# Tuning a nanobody against a Geminicoccus protein

The target was a sugar phosphate isomerase/epimerase family protein from Geminicoccus.

Target sequence: MEITPGMQLSAARSFPPLAARLQDLAELGYAKVEPYDALLRDPGGLMALVRAANLTMPSIHAGMPRLRSDLQRVIGMADTLHAGMVVIPNLGHGEYPTDTPGWMRLGAELAGYAIKLKTAGKRLVWHNREQEFMRLPDGSRPIEHLFEASPDILWEIDVAWAVRAGEDPAEWIDRHPGRIVAAHLKDMGESPASGELVWTDLGQGMLDWGLIVPALRRSACQHWYAGHGACLDFERFARRAIQTMRDWSGSG

Starting nanobody, numbered sequentially along the chain: QVQLVESGGGLVQAGGSLRLSCAASGYTDNIKMFGWFRQAPGKEREGVAAMENSGSFQLYADSVKGRFTISRDKGKNTVYLQMDSLKPEDTATYYCAAEDDDNDEDSEWQWGQGTQVTVSS

Computed backbone of the complex, before any changes:
Amino acid sequence: MEITPGMQLSAARSFPPLAARLQDLAELGYAKVEPYDALLRDPGGLMALVRAANLTMPSIHAGMPRLRSDLQRVIGMADTLHAGMVVIPNLGHGEYPTDTPGWMRLGAELAGYAIKLKTAGKRLVWHNREQEFMRLPDGSRPIEHLFEASPDILWEIDVAWAVRAGEDPAEWIDRHPGRIVAAHLKDMGESPASGELVWTDLGQGMLDWGLIVPALRRSACQHWYAGHGACLDFERFARRAIQTMRDWSGSG
Amino acid sequence: QVQLVESGGGLVQAGGSLRLSCAASGYTDNIKMFGWFRQAPGKEREGVAAMENSGSFQLYADSVKGRFTISRDKGKNTVYLQMDSLKPEDTATYYCAAEDDDNDEDSEWQWGQGTQVTVSS
Repeated sequence: MEITPGMQLSAARSFPPLAARLQDLAELGYAKVEPYDALLRDPGGLMALVRAANLTMPSIHAGMPRLRSDLQRVIGMADTLHAGMVVIPNLGHGEYPTDTPGWMRLGAELAGYAIKLKTAGKRLVWHNREQEFMRLPDGSRPIEHLFEASPDILWEIDVAWAVRAGEDPAEWIDRHPGRIVAAHLKDMGESPASGELVWTDLGQGMLDWGLIVPALRRSACQHWYAGHGACLDFERFARRAIQTMRDWSGSG
Repeated sequence: QVQLVESGGGLVQAGGSLRLSCAASGYTDNIKMFGWFRQAPGKEREGVAAMENSGSFQLYADSVKGRFTISRDKGKNTVYLQMDSLKPEDTATYYCAAEDDDNDEDSEWQWGQGTQVTVSS
């Protein structure tokens, strides 16, 4: 089964200019990109660059402050960028709820946005980090409270953040296959010196892609985005990542 | 609102050493990552090294592994790049960068103004 390669543009932010990086991605064979929140400061300029590279933007990252302050403006940005999915990437430091009632209130807030986005032909998508998996005092998992609030709250699973939280991403994908509409495909390996997990190029780490890829294929995942938490060489990373995704396509 | 100032650049002969410093000020407790990047005239910017603010991991470009070391002094809000066994191809402007704020991957990096390193043969 063929995977259409995508790139989360946060990996490119250290390597100006963006126009050149988009051309590099197009030459390597990428078809899709996902802009990070800061790029929404100039949606028309972003659209012009992405269009010039013959790429598409099925999803955008839009921070919670944008949604809270002016959801209609976020819808307008998504329209300008031809994006059908609005992804909330994270909450700010210290802004994550610490108990079940707090996560349930967040879920209710998201459910409200999901209704309004759906009316505009858009889908609300949550992107996880570690906090969504940390058991609350009552033993429950925060991410389940978000999903219980509405079937219209969808998921861009970041598989590396799930692993960093001590979780098995393939199990989580199989638990919620209808929710998963996109994935961040990041990789990590162990530091020989410390034993800590460190970011690597996709395909060069230790994540179990032999379990993760089939789980994503069983899910509703439409968009496969390569990513990197600490990219130092964008060209090498992008080349390795697309080759890795092509190898997954050839195996299946 | 993080401000970064690099120092320690200069002229050095091949095989020599330099230590770059990057003094961080402002809202430094919210920094997740520090990085060193470099750019030679007429070339694209490239990453050199990165570390988490906690100090728990470091990452290096292949071209500098074993020669360069990133470290930090939390008490002084300073990040260092120790550069040993310098080669002429290490000649570049070196930039300190920080991934500041709560929106790490979704924000822009904060950049210093750069410090010149020139390695003569």

Every structure and binding effect described here was computed rather than measured.

## CDR1, CDR2 and the target's arginines

Step 1 made M33T/S56G in the nanobody. M33 in CDR1 rested against target A230, while S56 in CDR2 grazed target S194 and E196. Predicted binding was essentially unchanged, so the starting design remained the parent sequence. T33 lost the contact and G56 stayed marginal, suggesting that neither original side chain contributed much.

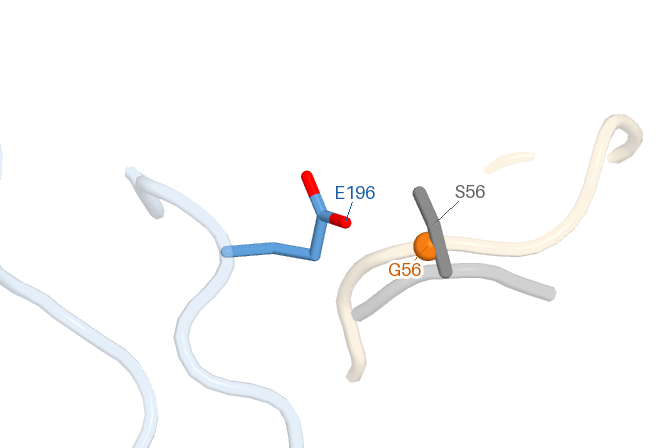
S56G near target E196, with the old side chain in gray, the new one in orange and the target in blue. Here and below, any dashes link polar atoms that lie close in one sampled model; some don't hold up in repeat predictions, and the text doesn't count them.

Step 2 tried K32S/D104S. Both old residues lay near target R129: K32 brought a like charge close to it, while D104 in CDR3 formed a salt bridge. The pair outperformed the parent sequence in silico and was carried forward. S32 made no stable contact, and S104 hydrogen-bonded to R129 while keeping a backbone bond to target R13. Relief of the repulsion between lysine and arginine is a plausible reason, although neither mutation was tested alone.

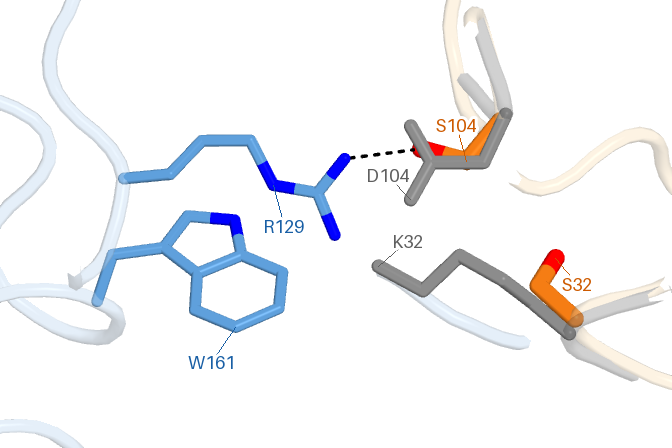
K32S/D104S with target R129 and W161.

Step 3 combined D29S/E52L. D29 had no lasting partner, whereas E52 in CDR2 formed a salt bridge with target R164. Computed binding went down sharply, and the pair was dropped. Neither new residue engaged the target. Leucine cannot balance an arginine's charge, so the missing bridge was the likeliest cause.

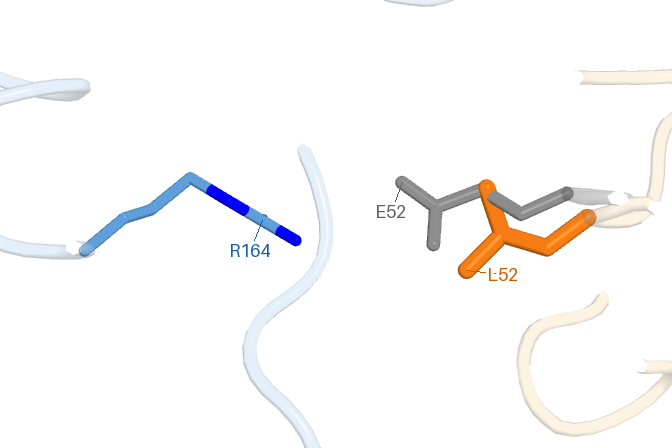
E52L beside target R164.

In step 4, E52D/F57L/L59T altered that bridging glutamate and two hydrophobic residues: F57 lay against target V198 and W199, and L59 against target A230 and L232. The variant was a poorer predicted binder. D52 kept the charge but lost the bridge, L57 only skimmed the surface, and T59 retained just L232. Aspartate may simply have been too short to reach target R164, though looser packing could also have contributed.

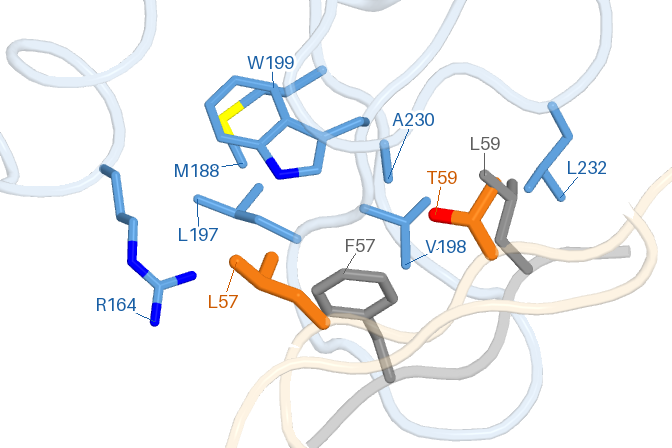
F57L/L59T among target R164, V198, W199, A230 and L232.

## The acidic stretch of CDR3

Step 5 introduced N103G/E105P. N103 brushed target N90, and E105 formed a salt bridge with target K186 while sitting near the like charge of target D158. The pair was computed to be strongly unfavorable. Both replacements made only glancing contacts, with P105 now near target D37, A38 and R66. Proline removes the charge and restricts the backbone, while glycine loosens it, so the loop's shape may have suffered along with its charge pairing.

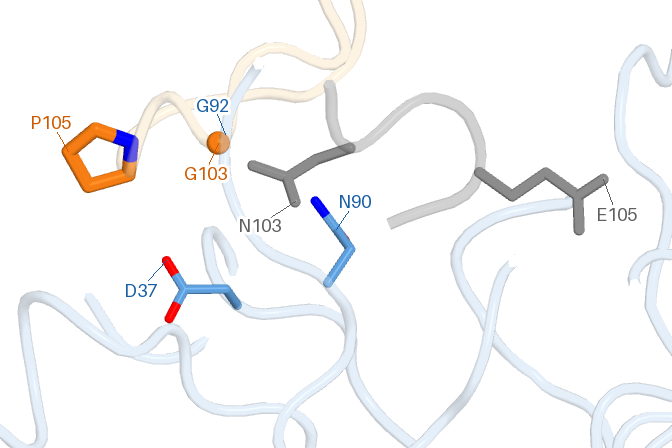
N103G/E105P with target D37, N90 and G92, the old binder overlaid on the new pose.

Step 6 tested D102E/S104Y/W109T. D102 had engaged target N90, G92 and H93, S104 had bonded to target R13 and R129, and W109 had covered target R13 and S14. Computed binding held level, and the parent sequence stayed. E102 largely withdrew, Y104 settled against target G63 and P65, and T109 preserved a hydrogen bond to S14. Gains may have offset losses, and a small hydroxyl side chain seemed adequate at position 109.

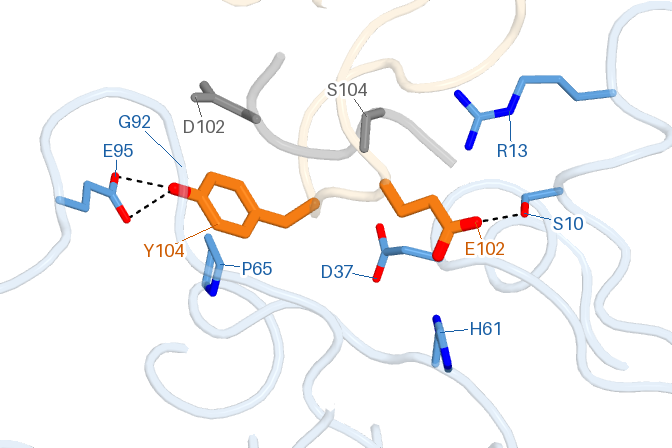
D102E/S104Y near target R13, H61, P65 and G92, with the old binder laid onto the new pose.

Step 7 brought F57M/E105P/E108D. In the parent sequence, F57 met target V198 and W199, E105 paired with target K186, and E108 hydrogen-bonded to target Y36 beside A38. This combination underperformed in silico. M57 preserved the hydrophobic contacts and D108 found a salt bridge with target R41, but P105 again hardly reached the target, making it the leading suspect.

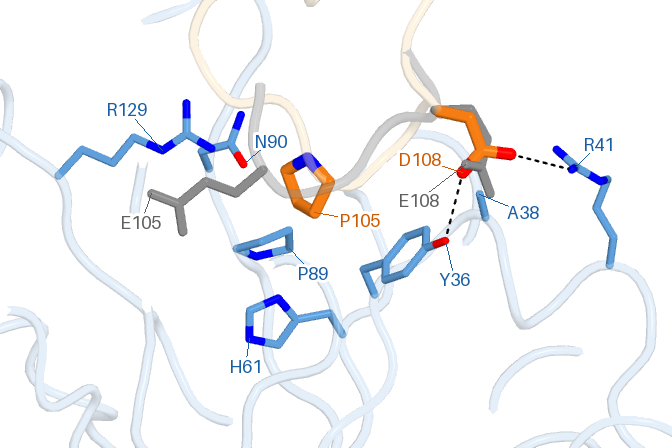
E105P/E108D with target Y36, A38 and R41, the old binder superposed on the new pose.

Step 8 paired D29S/E105P, changing a residue with no regular partner and the glutamate that bridged to target K186. The result was a much poorer predicted binder. Neither new residue held a contact, and binder D62 lost its salt bridge with target R236. E105P had now accompanied a loss in three different combinations, which suggested that proline suited this position poorly.

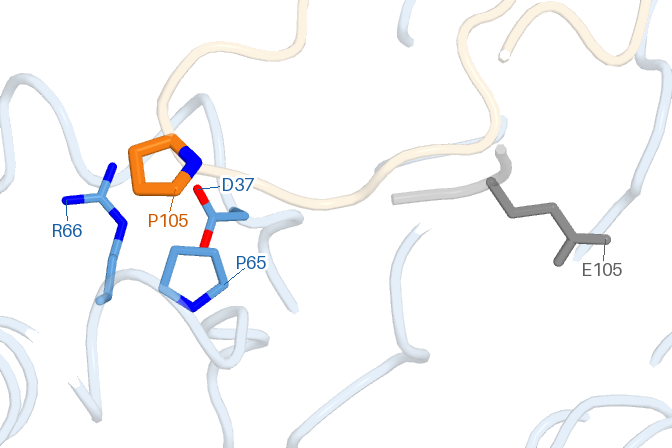
E105P near target D37, P65 and R66, with the old binder overlaid on the new pose.

## CDR1 and the contacts around target R13 and S14

Step 9 made D29S/S32Y/W109T. Neither D29 nor S32 held on to the target, while W109 lay over target R13 and S14 and hydrogen-bonded to the latter. Computed binding went up, and this became the parent sequence.

The nanobody shifted its pose. Y32 leaned on target W161 and hydrogen-bonded to target W199, T109 kept the bond to S14, and S29 grazed target H93. Tyrosine offers both an aromatic face and a hydroxyl without the original lysine's charge. That makes it an appealing explanation, but the credit belongs to the three mutations together.

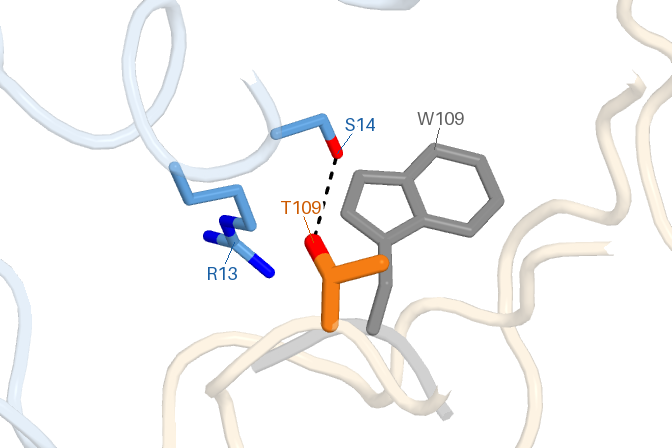
W109T beside target R13 and S14.

Step 10 tried E105D/S107F. In the shifted pose, E105 made backbone hydrogen bonds to target D37 and R41 and a salt bridge with target R66, while S107 bonded to target R13 and A38. The pair was computed to be unfavorable. D105 kept the bridge but lost D37, and F107 rested on R13 without the serine's hydrogen bonds. Added bulk apparently did not make up for the lost polar contacts.

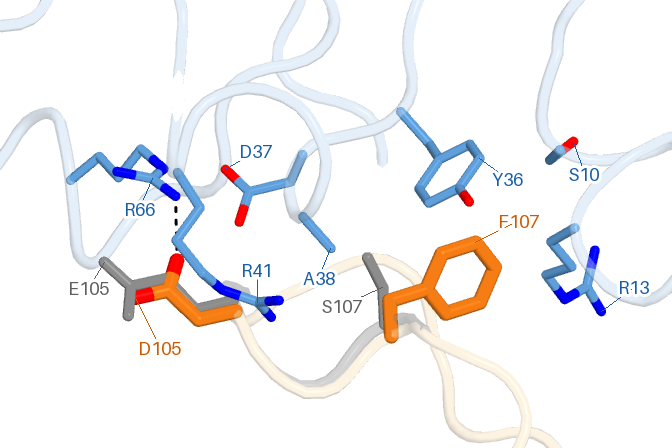
E105D/S107F among target R13, D37, A38, R41 and R66.

Step 11 combined M33E/A50P/T109L. M33 and A50 both sat at the fringe of target A230, and T109 hydrogen-bonded to target S14. The variant underperformed by a wide margin in silico. P50 fitted against target A230 and L232, and L109 against target R13 and S14, but E33 found no partner. The pose also moved, separating binder Y32 from the target tryptophans and binder E52 from target R164. Those losses probably outweighed the new packing.

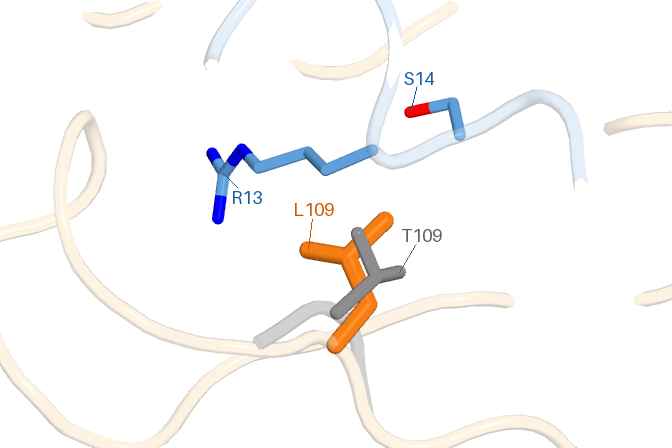
T109L with target R13 and S14.

In step 12, Y32D/D100Y/T109Y replaced the tyrosine at target W161 and W199, an aspartate whose backbone bonded to target R13, and the threonine at target S14. Computed binding fell steeply. D32 and Y100 were left without stable contacts, and Y109 covered R13 and S14 without the hydrogen bond. Losing the aromatic contact at position 32 likely mattered, although the CDR3 mutations could have shared the blame.

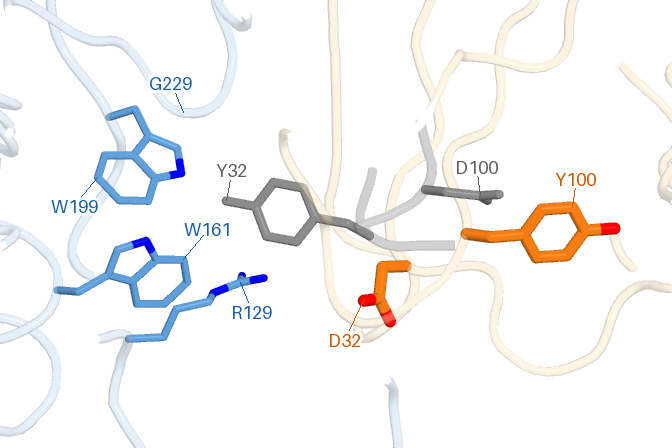
Y32D/D100Y with target R129, W161, W199 and G229.

## CDR2 and CDR3 around target R41 and H93

Step 13 tested S29A/S56I/D102S. S29 brushed target H93, S56 hydrogen-bonded to target R164, and D102 nestled among target Y36, D37, H61 and P89. The set was computed to be neutral and was not kept. I56 and S102 gave up most of their contacts, while binder A29 and N30 engaged H93 and binder D101 bonded to target N90. Neighboring residues seemed able to compensate.

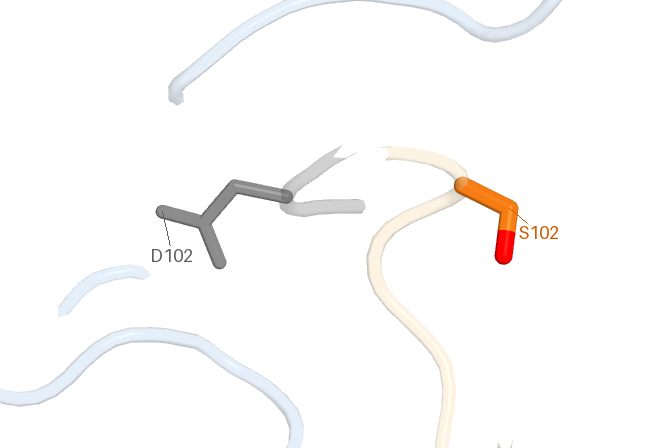
D102S, with the old binder laid onto the new pose.

Step 14 introduced F57S/N103L/E108D. F57 had contacted target V198, W199 and A230, N103 target N90, and E108 target Y36 and A38. The variant was a comparable predicted binder, leaving the parent sequence in place. S57 kept only a light touch, L103 moved to target D37, and D108 bonded to Y36 while adding a salt bridge with target R41. Further bridges, including binder E99 to target R13, may have helped cover for the missing ring.

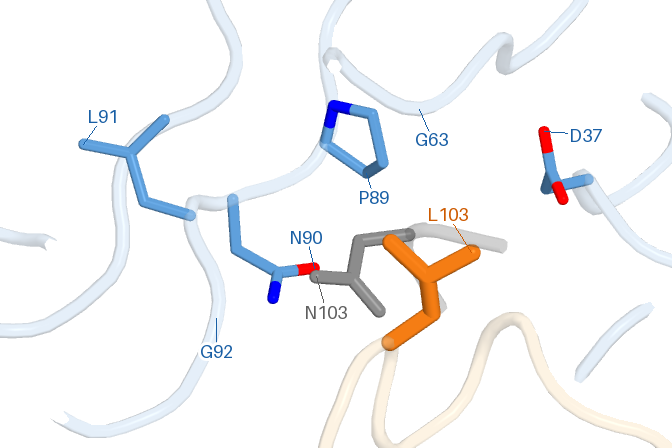
N103L among target D37, P89, N90 and G92.

Step 15 made E52V/N103T/D106T. E52 and D106 formed salt bridges with target R164 and R41 respectively, and N103 lay against target N90. Computed binding went down. In a shifted pose, V52 and T103 made only faint contacts, while T106 met target Y36 and A38. As with leucine and aspartate at position 52, the R164 bridge disappeared, which again offered a likely explanation.

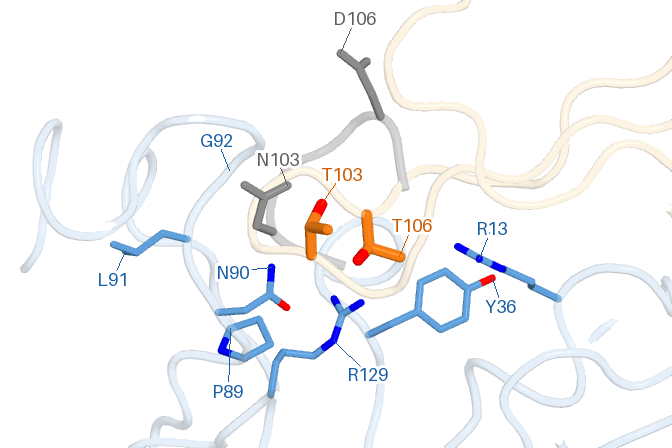
N103T/D106T near target Y36, P89, N90 and L91.

Step 16 tried N53R/D100P/D106N. N53 had no consistent partner, D100 bonded through its backbone to target R13, and D106 paired with target R41. The set was computed to be favorable and became the parent sequence.

R53 reached target H93, lying against it and forming a hydrogen bond. P100 kept the backbone bond to R13, and N106 held R41 through a hydrogen bond instead of a salt bridge. Binder E99 also regained its bridge to R13. Arginine's reach and a loop stiffened by proline could both have helped, but their effects were not separated.

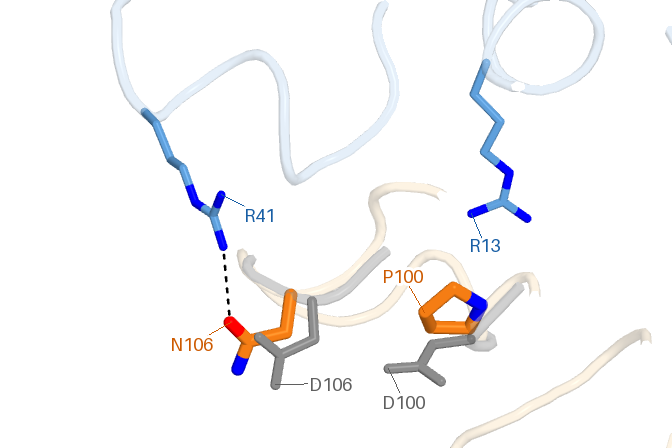
D100P/D106N with target R13 and R41.

Step 17 combined S56D/S104P/E105D. S56 skimmed target E196, S104 lightly met target D37 and A38, and E105 made backbone hydrogen bonds to target D37 and R41. The variant underperformed the parent sequence in silico. D56 remained peripheral, P104 had no stable contact, and D105 lost those backbone bonds. A distorted CDR3 is one possible reason, and placing an acid near target E196 may have added repulsion.

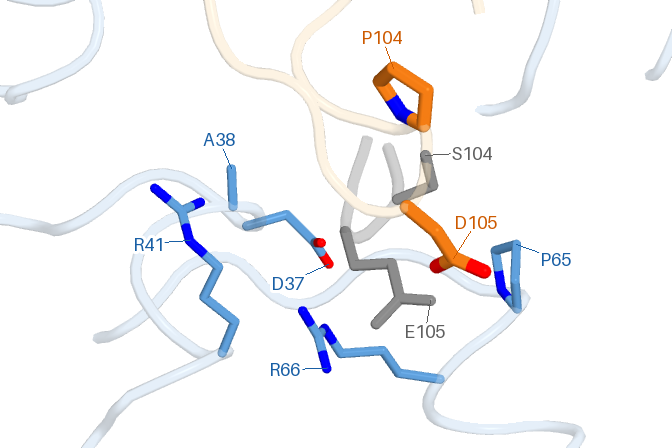
S104P/E105D among target D37, A38, R41, P65 and R66.

## The interface as a whole

The best design came from step 16 and was a far better predicted binder than the start. It accumulated the mutations of steps 2, 9 and 16, for a net change of D29S/K32Y/N53R/D100P/D104S/D106N/W109T, and its interface was modelled with confidence.

Final sequence: QVQLVESGGGLVQAGGSLRLSCAASGYTSNIYMFGWFRQAPGKEREGVAAMERSGSFQLYADSVKGRFTISRDKGKNTVYLQMDSLKPEDTATYYCAAEPDDNSENSETQWGQGTQVTVSS

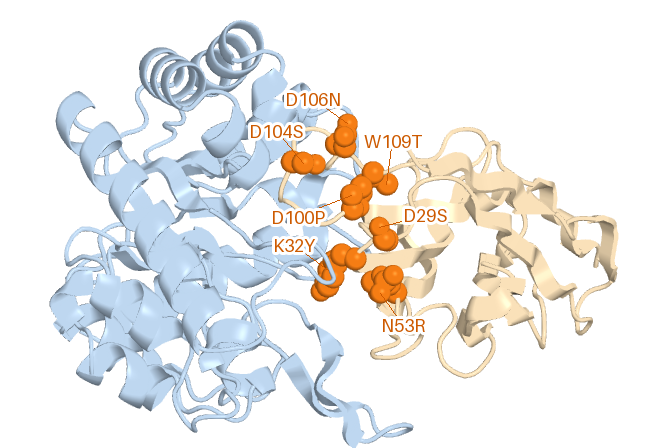
The final complex, with the target in pale blue, the nanobody in pale orange and side chains that differ from the start as orange spheres.

Because mutations always came in groups, the preferences of single positions are inferences. In CDR1 and CDR2, the predictions favored a glutamate at 52 to reach target R164, a tyrosine at 32 against target W161 and W199, and an arginine at 53 extending to target H93. Binder F57 and L59 covered the hydrophobic patch around target V198, W199 and A230, although the ring at 57 was dispensable in one combination.

In CDR3, the predictions favored polar contacts over added bulk: binder E99, P100 and S107 at target R13, a small hydroxyl at 109 for target S14, and binder E105 and N106 at target R41. Binder D102 and E108 sat against target Y36, yet each could be replaced in some combinations with little computed change.

The changes to avoid most clearly were replacements of binder E52 or E105, even with aspartate, since every step that altered either lowered predicted binding. On thinner evidence, the predictions also favored keeping charge away from position 32 and keeping the small hydrogen-bonding side chains at 107 and 109 rather than trading them for larger, more hydrophobic ones.